The target is a neutral zinc metallopeptidase from Rhodomicrobium, possibly a single domain of the full protein, and the binder is a nanobody of 119 residues.

Target sequence: MHMPSGEPRTHEDFEVAARAIWRDLPEQFRAVLGDVTVEVADFADAETLQDLSIRDPYELLGLYHGVGLPSKSVSDPMCLPDRIFLYRIPILNYARENREPVRGVIHHVLIHEIGHHFGFSDADMDEIESGG

Starting nanobody: QVQLQESGGGLVQAGGSLRLSCAASGSISSFDAMGWYRQAPGKLRELVAAIYSNGSTEYADSVKGRFTISRDNAKNTVYLQMNSLKAEDTAVYYCNAPSFSPHIAYLYWGQGTQVTVSS

Modelled complex:
């Protein structure tokens, strides 16, 4: 959502905003990421922070969690897609401290940073963000 | 997509050796580090060894002097040479390649390879 007038605040608001942003992505961006789920949590869990050696949970606004190449068998139901996590409280805190719209921060996390990670250039990202 | 492929696990007698390999592939610019973690049944996952982009290495105290991590940048592959294996080294060994952007972490794991050390 984004509401014409409101900023995302609740867990549900973040889920709606993330789905809307994801739905509106250009196909070329989604094709590179493949079959990915986007999930919302208030903070990264303790295991994640420990695995990343992060002491301040407010520093992590999102996580891309990829499982490497398995030797898949026809009987392996545990092969899950890659997952993106958005961390609501750190995002809200970052947006407030930097005087940025919350939806804009979510968009930057989902599009700009992840896009660069997967090799999209600044020019590619400008084209995607302008609606193509 | 980034993909990590482990190989080299298996059954080995105490005192023996194994060499694990982890090949990284996919659409990604670079990794800040690559490393090995292990998890035995009923225990927390623990770092075994890591090698960083500047070439420095880190080892768990329990494996120092017995295990050596190395990297072949041309093949984008990390190796764990495991010597003088002990029963307590029995675990699933996972390859890991974390990287970071300003606000996002990227955490990639292999599926794991079983190492079983018999007495």
């Amino acid at each position: 959502m984004h509401m014409p007038s409101g900023e995302p605040r609740t867990h549900e608001d973040f889920e709606v905003a993330a789905r809307a942003i994801w739905r509106d992505l250009p196909e070329q961006f989604r094709a590179v990421l493949g079959d990915v789920t986007v999930e919302v949590a208030d903070f990264a869990d303790a295991e994640t922070l420990q695995d990343l050696s992060i002491r301040d949970p407010y520093e992590l606004l999102g996580l891309y969690h990829g499982v490497g190449l398995p030797s898949k068998s026809v009987s392996d139901p545990m092969c899950l897609p890659d997952r993106i996590f958005l961390y609501r409280i750190p995002i809200l805190n970052y947006a407030r401290e930097n005087r940025e719209p919350v939806r804009g921060v979510i968009h930057h996390v989902l599009i700009h940073e992840i896009g660069h990670h997967f090799g999209f250039s600044d020019a590619d990202m400008d084209e995607i963000e302008s609606g193509g | 997509q980034v993909q990590l492929q482990e190989s080299g696990g298996g059954l080995v007698q105490a005192g023996g050796s194994l060499r694990l390999s982890c090949a990284a592939s996919g659409s990604i610019s670079s990794f800040d580090a690559m490393g090995w973690y292990r998890q035995a049944p009923g225990k927390l996952r623990e770092l075994v060894a890591a090698i960083y982009s500047n070439g420095s290495t880190e080892y768990a105290d329990s494996v120092k002097g017995r295990f050596t991590i190395s990297r072949d940048n041309a093949k984008n592959t990390v190796y764990l040479q495991m010597n003088s294996l002990k029963a307590e080294d029995t675990a699933v060994y996972y390859c890991n390649a974390p990287s970071f952007s300003p606000h996002i972490a990227y955490l990639y794991w292999g599926q794991g390879t079983q190492v079983t050390v018999s007495s």

The site centres on a target strand, G62 to V67, and a helix carrying V109, E113, I114 and H117, with E47, D51 and L52 on another flank. The nanobody lays its CDR3 loop along the strand, backbone to backbone. Numbering runs sequentially along each chain and follows no antibody scheme.

All structures and binding outcomes here are predictions from a modelled interface, not measurements. Each trial makes substitutions in the best nanobody so far, called the parent.

## Trial 1: I104→M

What does I104→M do? This CDR3 isoleucine nestles among target G62, L63, V109, E113 and I114.

Result: The variant is predicted to bind more tightly and becomes the parent. Methionine touches the same residues, so the contacts alone don't explain the gain. Its flexible, unbranched chain may fit this largely hydrophobic pocket more comfortably.

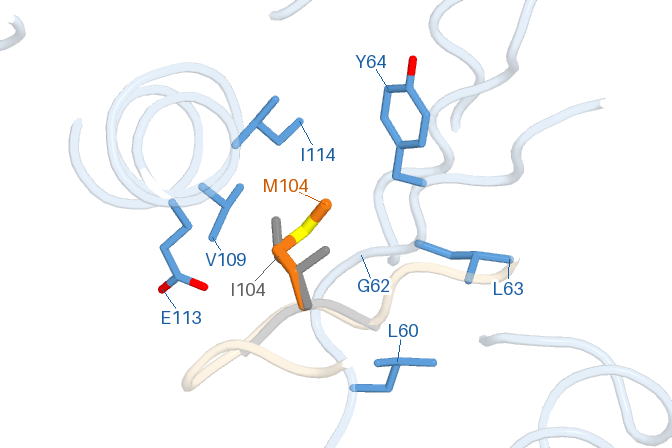
I104→M among target L63, V109, E113 and I114, with the old side chain gray, the new one orange and target residues blue. Only one of the repeated predictions is pictured each time, with dashes for its possible hydrogen bonds; only those that persist from model to model count as bonds in the text.

## Trial 2: S99→T/Y106→R/Y108→F

How does S99→T/Y106→R/Y108→F fare? S99 grazes target H117. Y106 rests against target Y64, I114 and H117 and hydrogen-bonds to the E113 backbone. Y108 lies on target Y64 and G66 and hydrogen-bonds to H117.

Result: The modelled interface deteriorates sharply, leaving no reliable pose. Arginine brings charge to a hydrophobic patch and phenylalanine lacks the hydroxyl of Y108, but their effects can't be separated.

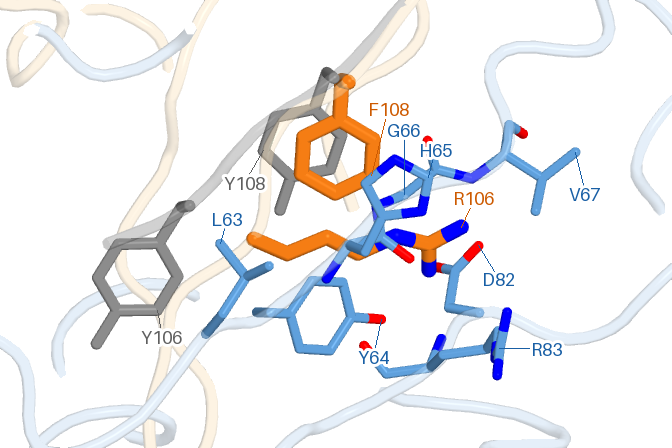
Y106→R/Y108→F, overlaid on the parent's pose, near target Y64, H65 and G66.

## Trial 3: I28→Y/A105→S/Y108→S

What about I28→Y/A105→S/Y108→S? I28, in CDR1, leans on target H117 and F118. A105 touches target L52 and pairs its backbone with G62 and Y64, and Y108 lies along the same strand.

Result: The variant is predicted to bind much more weakly, and its placement is uncertain. Losing the ring at 108 is one plausible cause, as is a polar serine beside target L52.

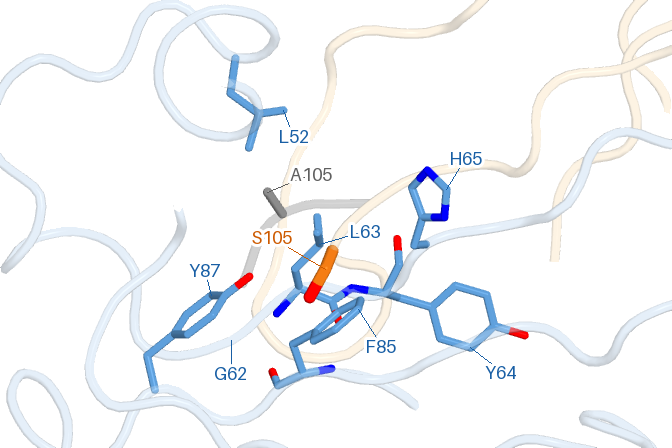
A105→S, overlaid on the parent's pose, near target L52, G62 and Y64.

## Trial 4: P98→Y/S99→E/S101→A

Does P98→Y/S99→E/S101→A shift binding? P98 and S99 only brush target L52 and H117, respectively, while S101 hydrogen-bonds to target E113.

Result: The combination is predicted to be harmless but no help, so the parent stays. Y98 settles against target L52 and F100 reaches I54, while E99 and A101 make no lasting contact and H103 loses its hydrogen bonds to target E113. New packing may offset the lost polar contacts.

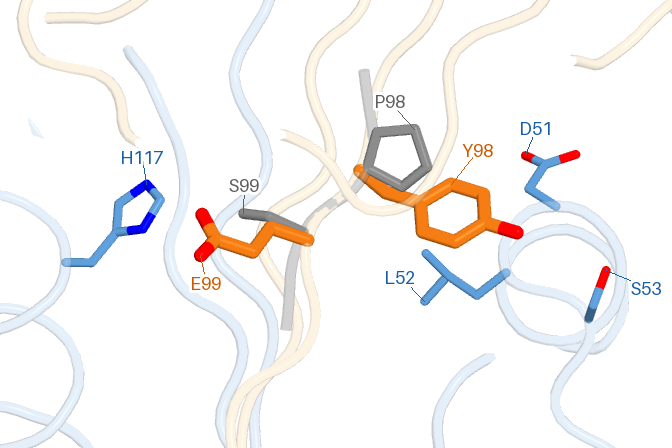
P98→Y/S99→E near target D51, L52 and H117.

## Trial 5: S99→T/L107→F/Y108→S

What follows from S99→T/L107→F/Y108→S? L107 contacts target L52 and H65 and pairs its backbone with Y64 and G66. S99 and Y108 both reach target H117.

Result: The set is predicted to be very harmful, and no dependable complex emerges. A bulkier 107 and a smaller 108 could each unsettle the strand pairing.

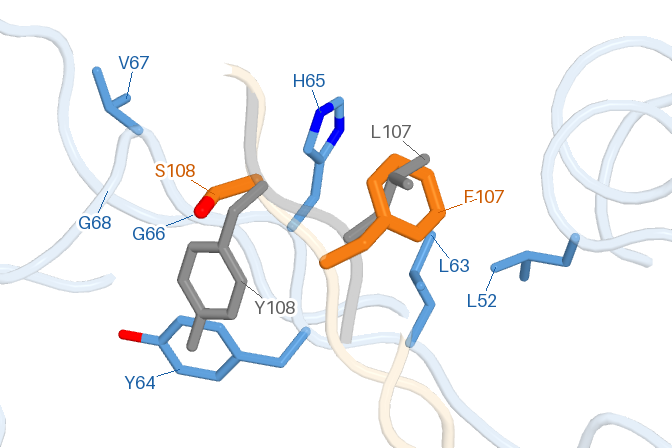
L107→F/Y108→S near target L52, Y64, H65 and G66.

## Trial 6: S29→I/P102→G/Y106→T

How does the interface respond to S29→I/P102→G/Y106→T? S29 skims target H117, P102 sits against E113, and Y106 spans target Y64, I114 and H117.

Result: The modelled interface deteriorates. T106 reaches only target Y64, I29 and G102 hold no steady contact, and S101 lets go of target E113. Threonine is probably too short to bridge strand and helix, and glycine may loosen the loop.

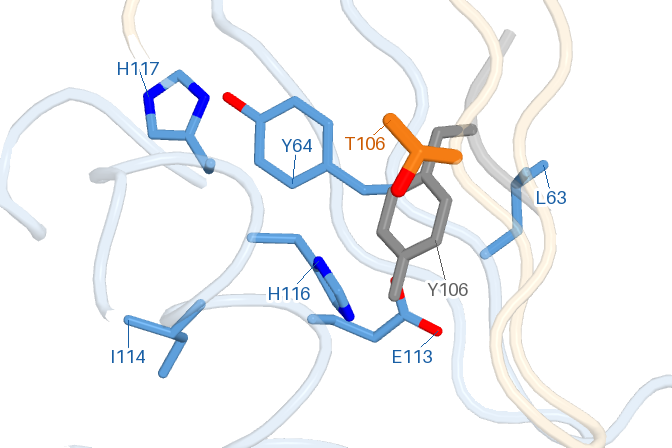
Y106→T near target Y64, I114 and H117.

## Trial 7: H103→I

What happens with H103→I alone? The histidine touches target L61, Y94 and E113, hydrogen-bonds to E113, and pairs its backbone with L61 and G62.

Result: This substitution is predicted to diminish binding. Isoleucine keeps the packing and the backbone link to target L61, but the bonds to G62 and E113 go, as does the backbone bond from M104 to target E113. In this parent, hydrophobic contact apparently can't repay those losses.

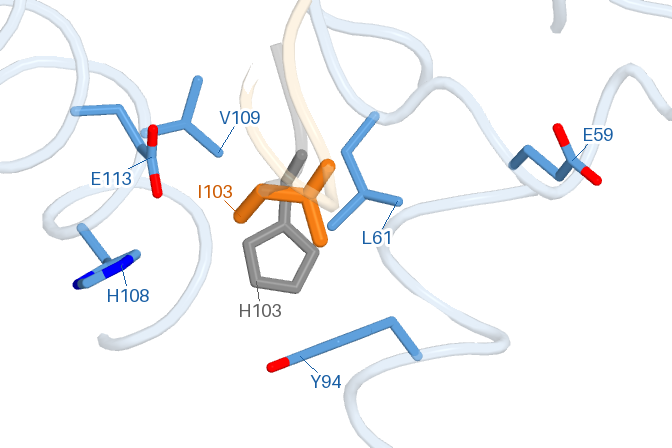
H103→I beside target L61, Y94 and E113.

## Trial 8: S99→T/A105→L/Y108→F

Where does S99→T/A105→L/Y108→F lead? A105 sits between target L52 and the strand, S99 is at the edge of target H117, and Y108 hydrogen-bonds to that histidine.

Result: Much weaker binding is predicted, without a trustworthy pose. Leucine may crowd the strand pairing, although S99→T and Y108→F also appear in trial 2 and could be responsible.

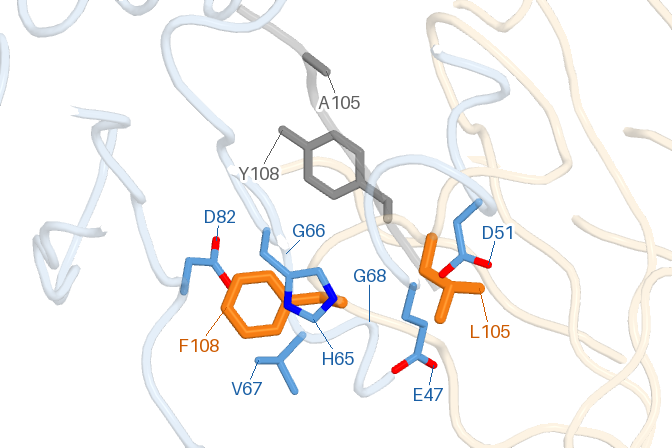
A105→L/Y108→F, overlaid on the parent's pose, near target D51, H65 and G66.

## Trial 9: S99→P

What is the effect of S99→P? The serine, just after P98, makes only glancing contact with target H117.

Result: The modelled interface deteriorates severely and the pose becomes unreliable. So light a contact can't explain this, and glutamate is tolerated here in trial 4. Proline, with its restricted backbone and no amide hydrogen, probably distorts the base of CDR3.

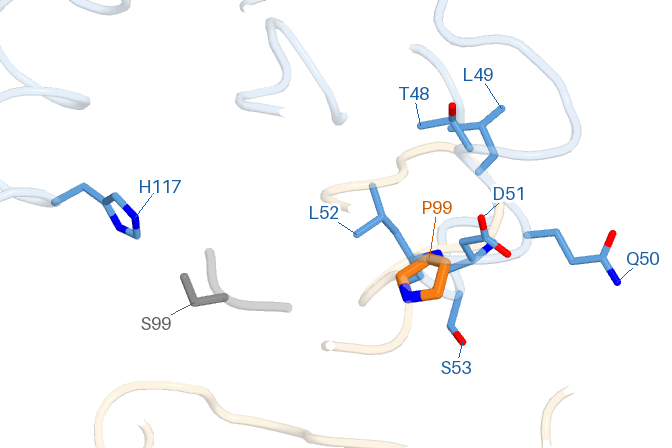
S99→P, overlaid on the parent's pose, near target D51, L52 and H117.

## Trial 10: S29→E/S99→R/M104→F

How does S29→E/S99→R/M104→F compare? Both serines lie at the fringe of target H117, while M104 fills the pocket by target L63, V109 and I114.

Result: The variant is predicted to bind more weakly. F104 gains target Y64 but loses I114, neither new charge finds a steady partner, and S101 parts from target E113. A rigid ring may sit less well in the pocket, though it isn't tested alone.

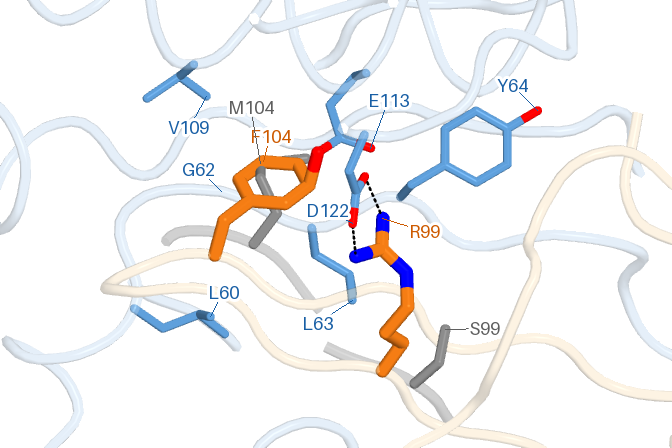
M104→F/S99→R near target L63, Y64, V109 and E113.

## Trial 11: S27→T/H103→F/Y106→H

What comes of S27→T/H103→F/Y106→H? S27 lightly meets target V32, H117 and F118, while H103 and Y106 both hydrogen-bond to target E113.

Result: Predicted binding falls steeply, with no convincing pose. Phenylalanine can't replace the side-chain hydrogen bond at 103, and histidine offers less hydrophobic surface at 106. Either may contribute.

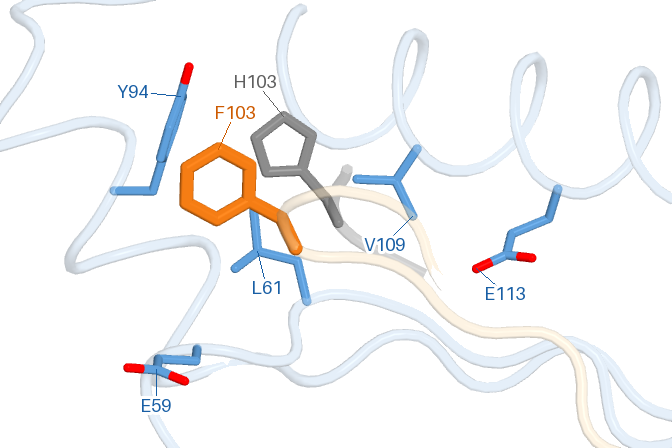
H103→F beside target L61, Y94 and E113.

## Trial 12: Y108→R

What does Y108→R do by itself? The tyrosine covers target Y64 and G66 and hydrogen-bonds to H117.

Result: The substitution is predicted to be very harmful, leaving the binding mode unresolved. Glycine has no side chain, so the strand at target G66 offers an open surface that probably suits a ring better than a long, charged chain.

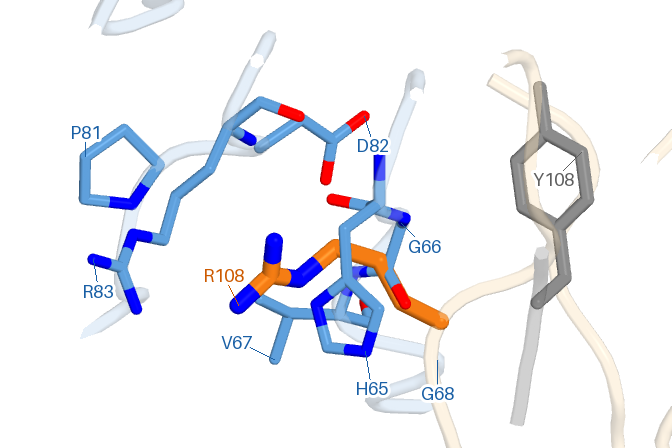
Y108→R, overlaid on the parent's pose, near target H65, G66 and D82.

## Trial 13: S101→E/Y106→R/Y108→S

And S101→E/Y106→R/Y108→S? S101 hydrogen-bonds to target E113, and both tyrosines contact target Y64 and H117.

Result: The modelled interface deteriorates greatly, and no pose can be trusted. Both rings are gone, and the new glutamate could repel target E113, so several causes are plausible.

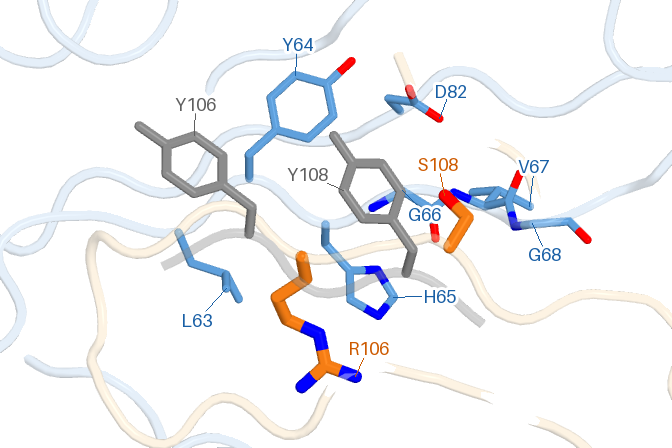
Y106→R/Y108→S, overlaid on the parent's pose, near target Y64, G66 and D82.

## Trial 14: I28→R/M104→Y/Y106→G

How does I28→R/M104→Y/Y106→G play out? All three old side chains lean on the target helix: I28 at H117 and F118, M104 at V109 and I114, and Y106 at I114 and H117.

Result: These substitutions are predicted to diminish binding drastically, and the nanobody has no clear placement. Adding charge, pushing a hydroxyl into the pocket and removing a ring probably disrupt much of the hydrophobic contact.

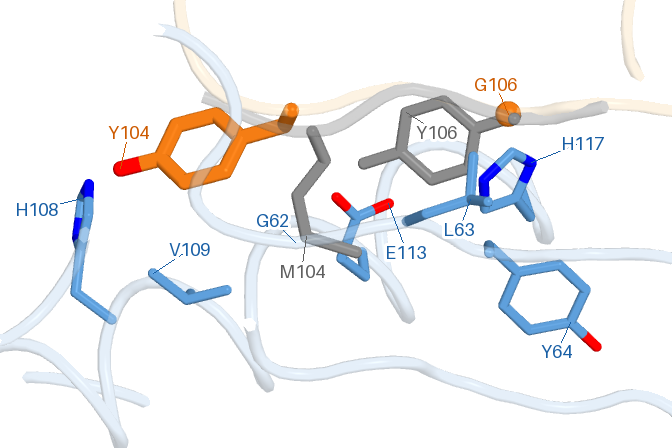
M104→Y/Y106→G near target Y64, V109, E113 and H117.

## Trial 15: M104→A

What about M104→A? The methionine reaches between target L63 on the strand and V109 and I114 on the helix.

Result: The variant is predicted to bind far more weakly and lacks a credible pose. Alanine presumably leaves the pocket empty, which points to this side chain as an anchor.

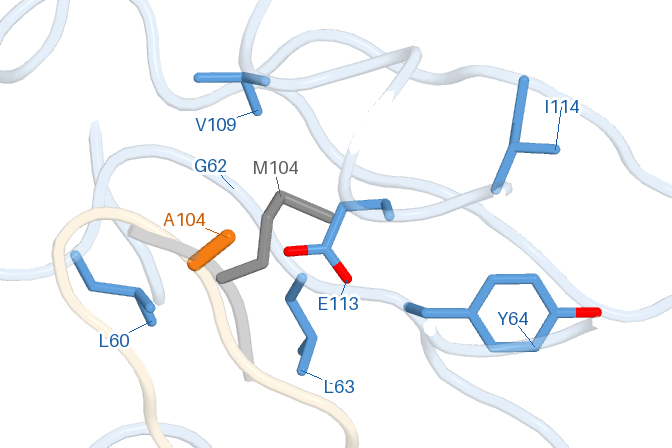
M104→A among target L63, V109, E113 and I114.

## Trial 16: P98→K/H103→I/Y106→F

What happens with P98→K/H103→I/Y106→F? P98 just brushes target L52. H103 touches target L61 and Y94, Y106 touches Y64, I114 and H117, and both hydrogen-bond to target E113.

Result: The combination is predicted to boost binding and becomes the parent. K98 hydrogen-bonds to the backbone of target D51, I103 and F106 keep their predecessors' packing without the bonds to E113, and M104 adds target Y64.

H103→I alone is unfavorable in trial 7, so its companions seem to compensate for it or change its setting. Lysine may suit the acidic flank, and phenylalanine avoids burying a hydroxyl, but neither is tested separately.

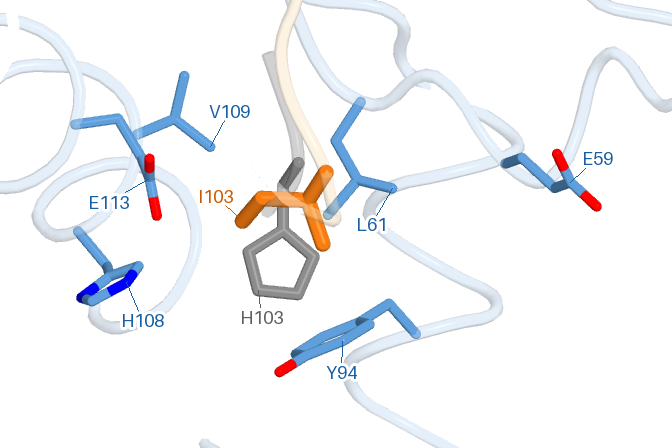
H103→I near target L61, Y94, V109 and E113.

## Trial 17: Y52→K

Does Y52→K matter? This CDR2 tyrosine has no persistent contact with the target.

Result: Predicted binding is essentially unchanged, and the parent is kept. Lysine also stays clear of the target, which probably explains the indifference, though S29 gains a backbone hydrogen bond with target H117.

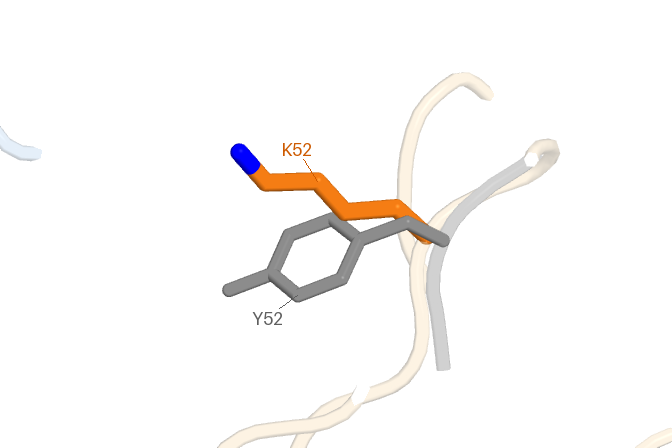
Y52→K, with no target residue close enough to be drawn.

## Trial 18: F100→Y/S101→M/Y108→I

What does F100→Y/S101→M/Y108→I bring? F100 rests on target L52, while S101 and Y108 hydrogen-bond to target E113 and H117, respectively.

Result: The modelled interface deteriorates. Y100 adds a hydrogen bond to the target L52 backbone, M101 touches E113, and I108 still covers target Y64 and G66. The hydrogen bonds from 101 and 108 disappear, however, and may be worth more than the gains.

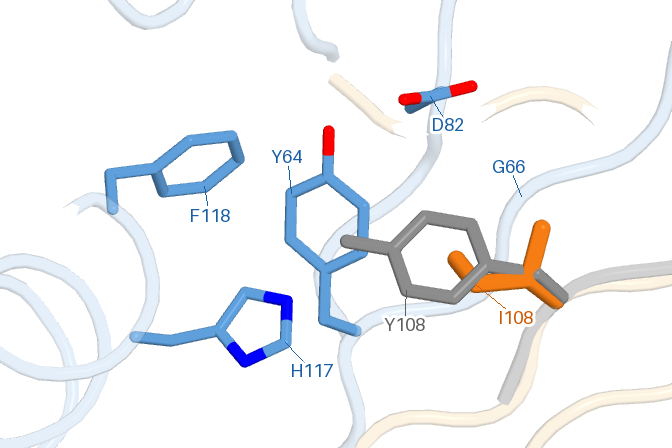
Y108→I near target Y64, G66 and H117.

## The final design

The best design comes from trial 16 and carries P98→K/H103→I/I104→M/Y106→F. It is predicted to bind much more tightly than the starting nanobody, with a confidently modelled interface.

Final nanobody: QVQLQESGGGLVQAGGSLRLSCAASGSISSFDAMGWYRQAPGKLRELVAAIYSNGSTEYADSVKGRFTISRDNAKNTVYLQMNSLKAEDTAVYYCNAKSFSPIMAFLYWGQGTQVTVSS

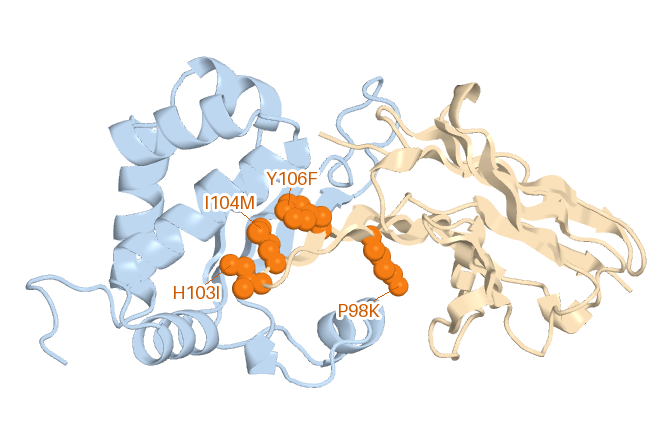
The final complex, with the target pale blue, the binder pale orange and the side chains that differ from the start as orange spheres.

## What this target wants

The predictions favor a CDR3 whose backbone, at A105, L107 and the adjoining framework W109, pairs with target G62, Y64, G66 and G68. Binder position 104 needs a sizeable hydrophobic side chain between strand and helix, with methionine the best tried. Position 106 appears to want a hydrophobic ring against target Y64, I114 and H117, its hydroxyl dispensable. Tyrosine is favored at 108, where every variant carrying a replacement has weaker predicted binding.

At the acidic flank, binder R45 forms salt bridges with target E47 and D51, and K98 reaches the D51 backbone. Lysine at 98 and isoleucine at 103 are supported only as a set with F106.

The clearest things to avoid are proline at 99, alanine at 104 and arginine at 108. On weaker evidence from combined substitutions, the predictions also discourage rings at 104, small or charged residues at 106, and replacing A105 or L107.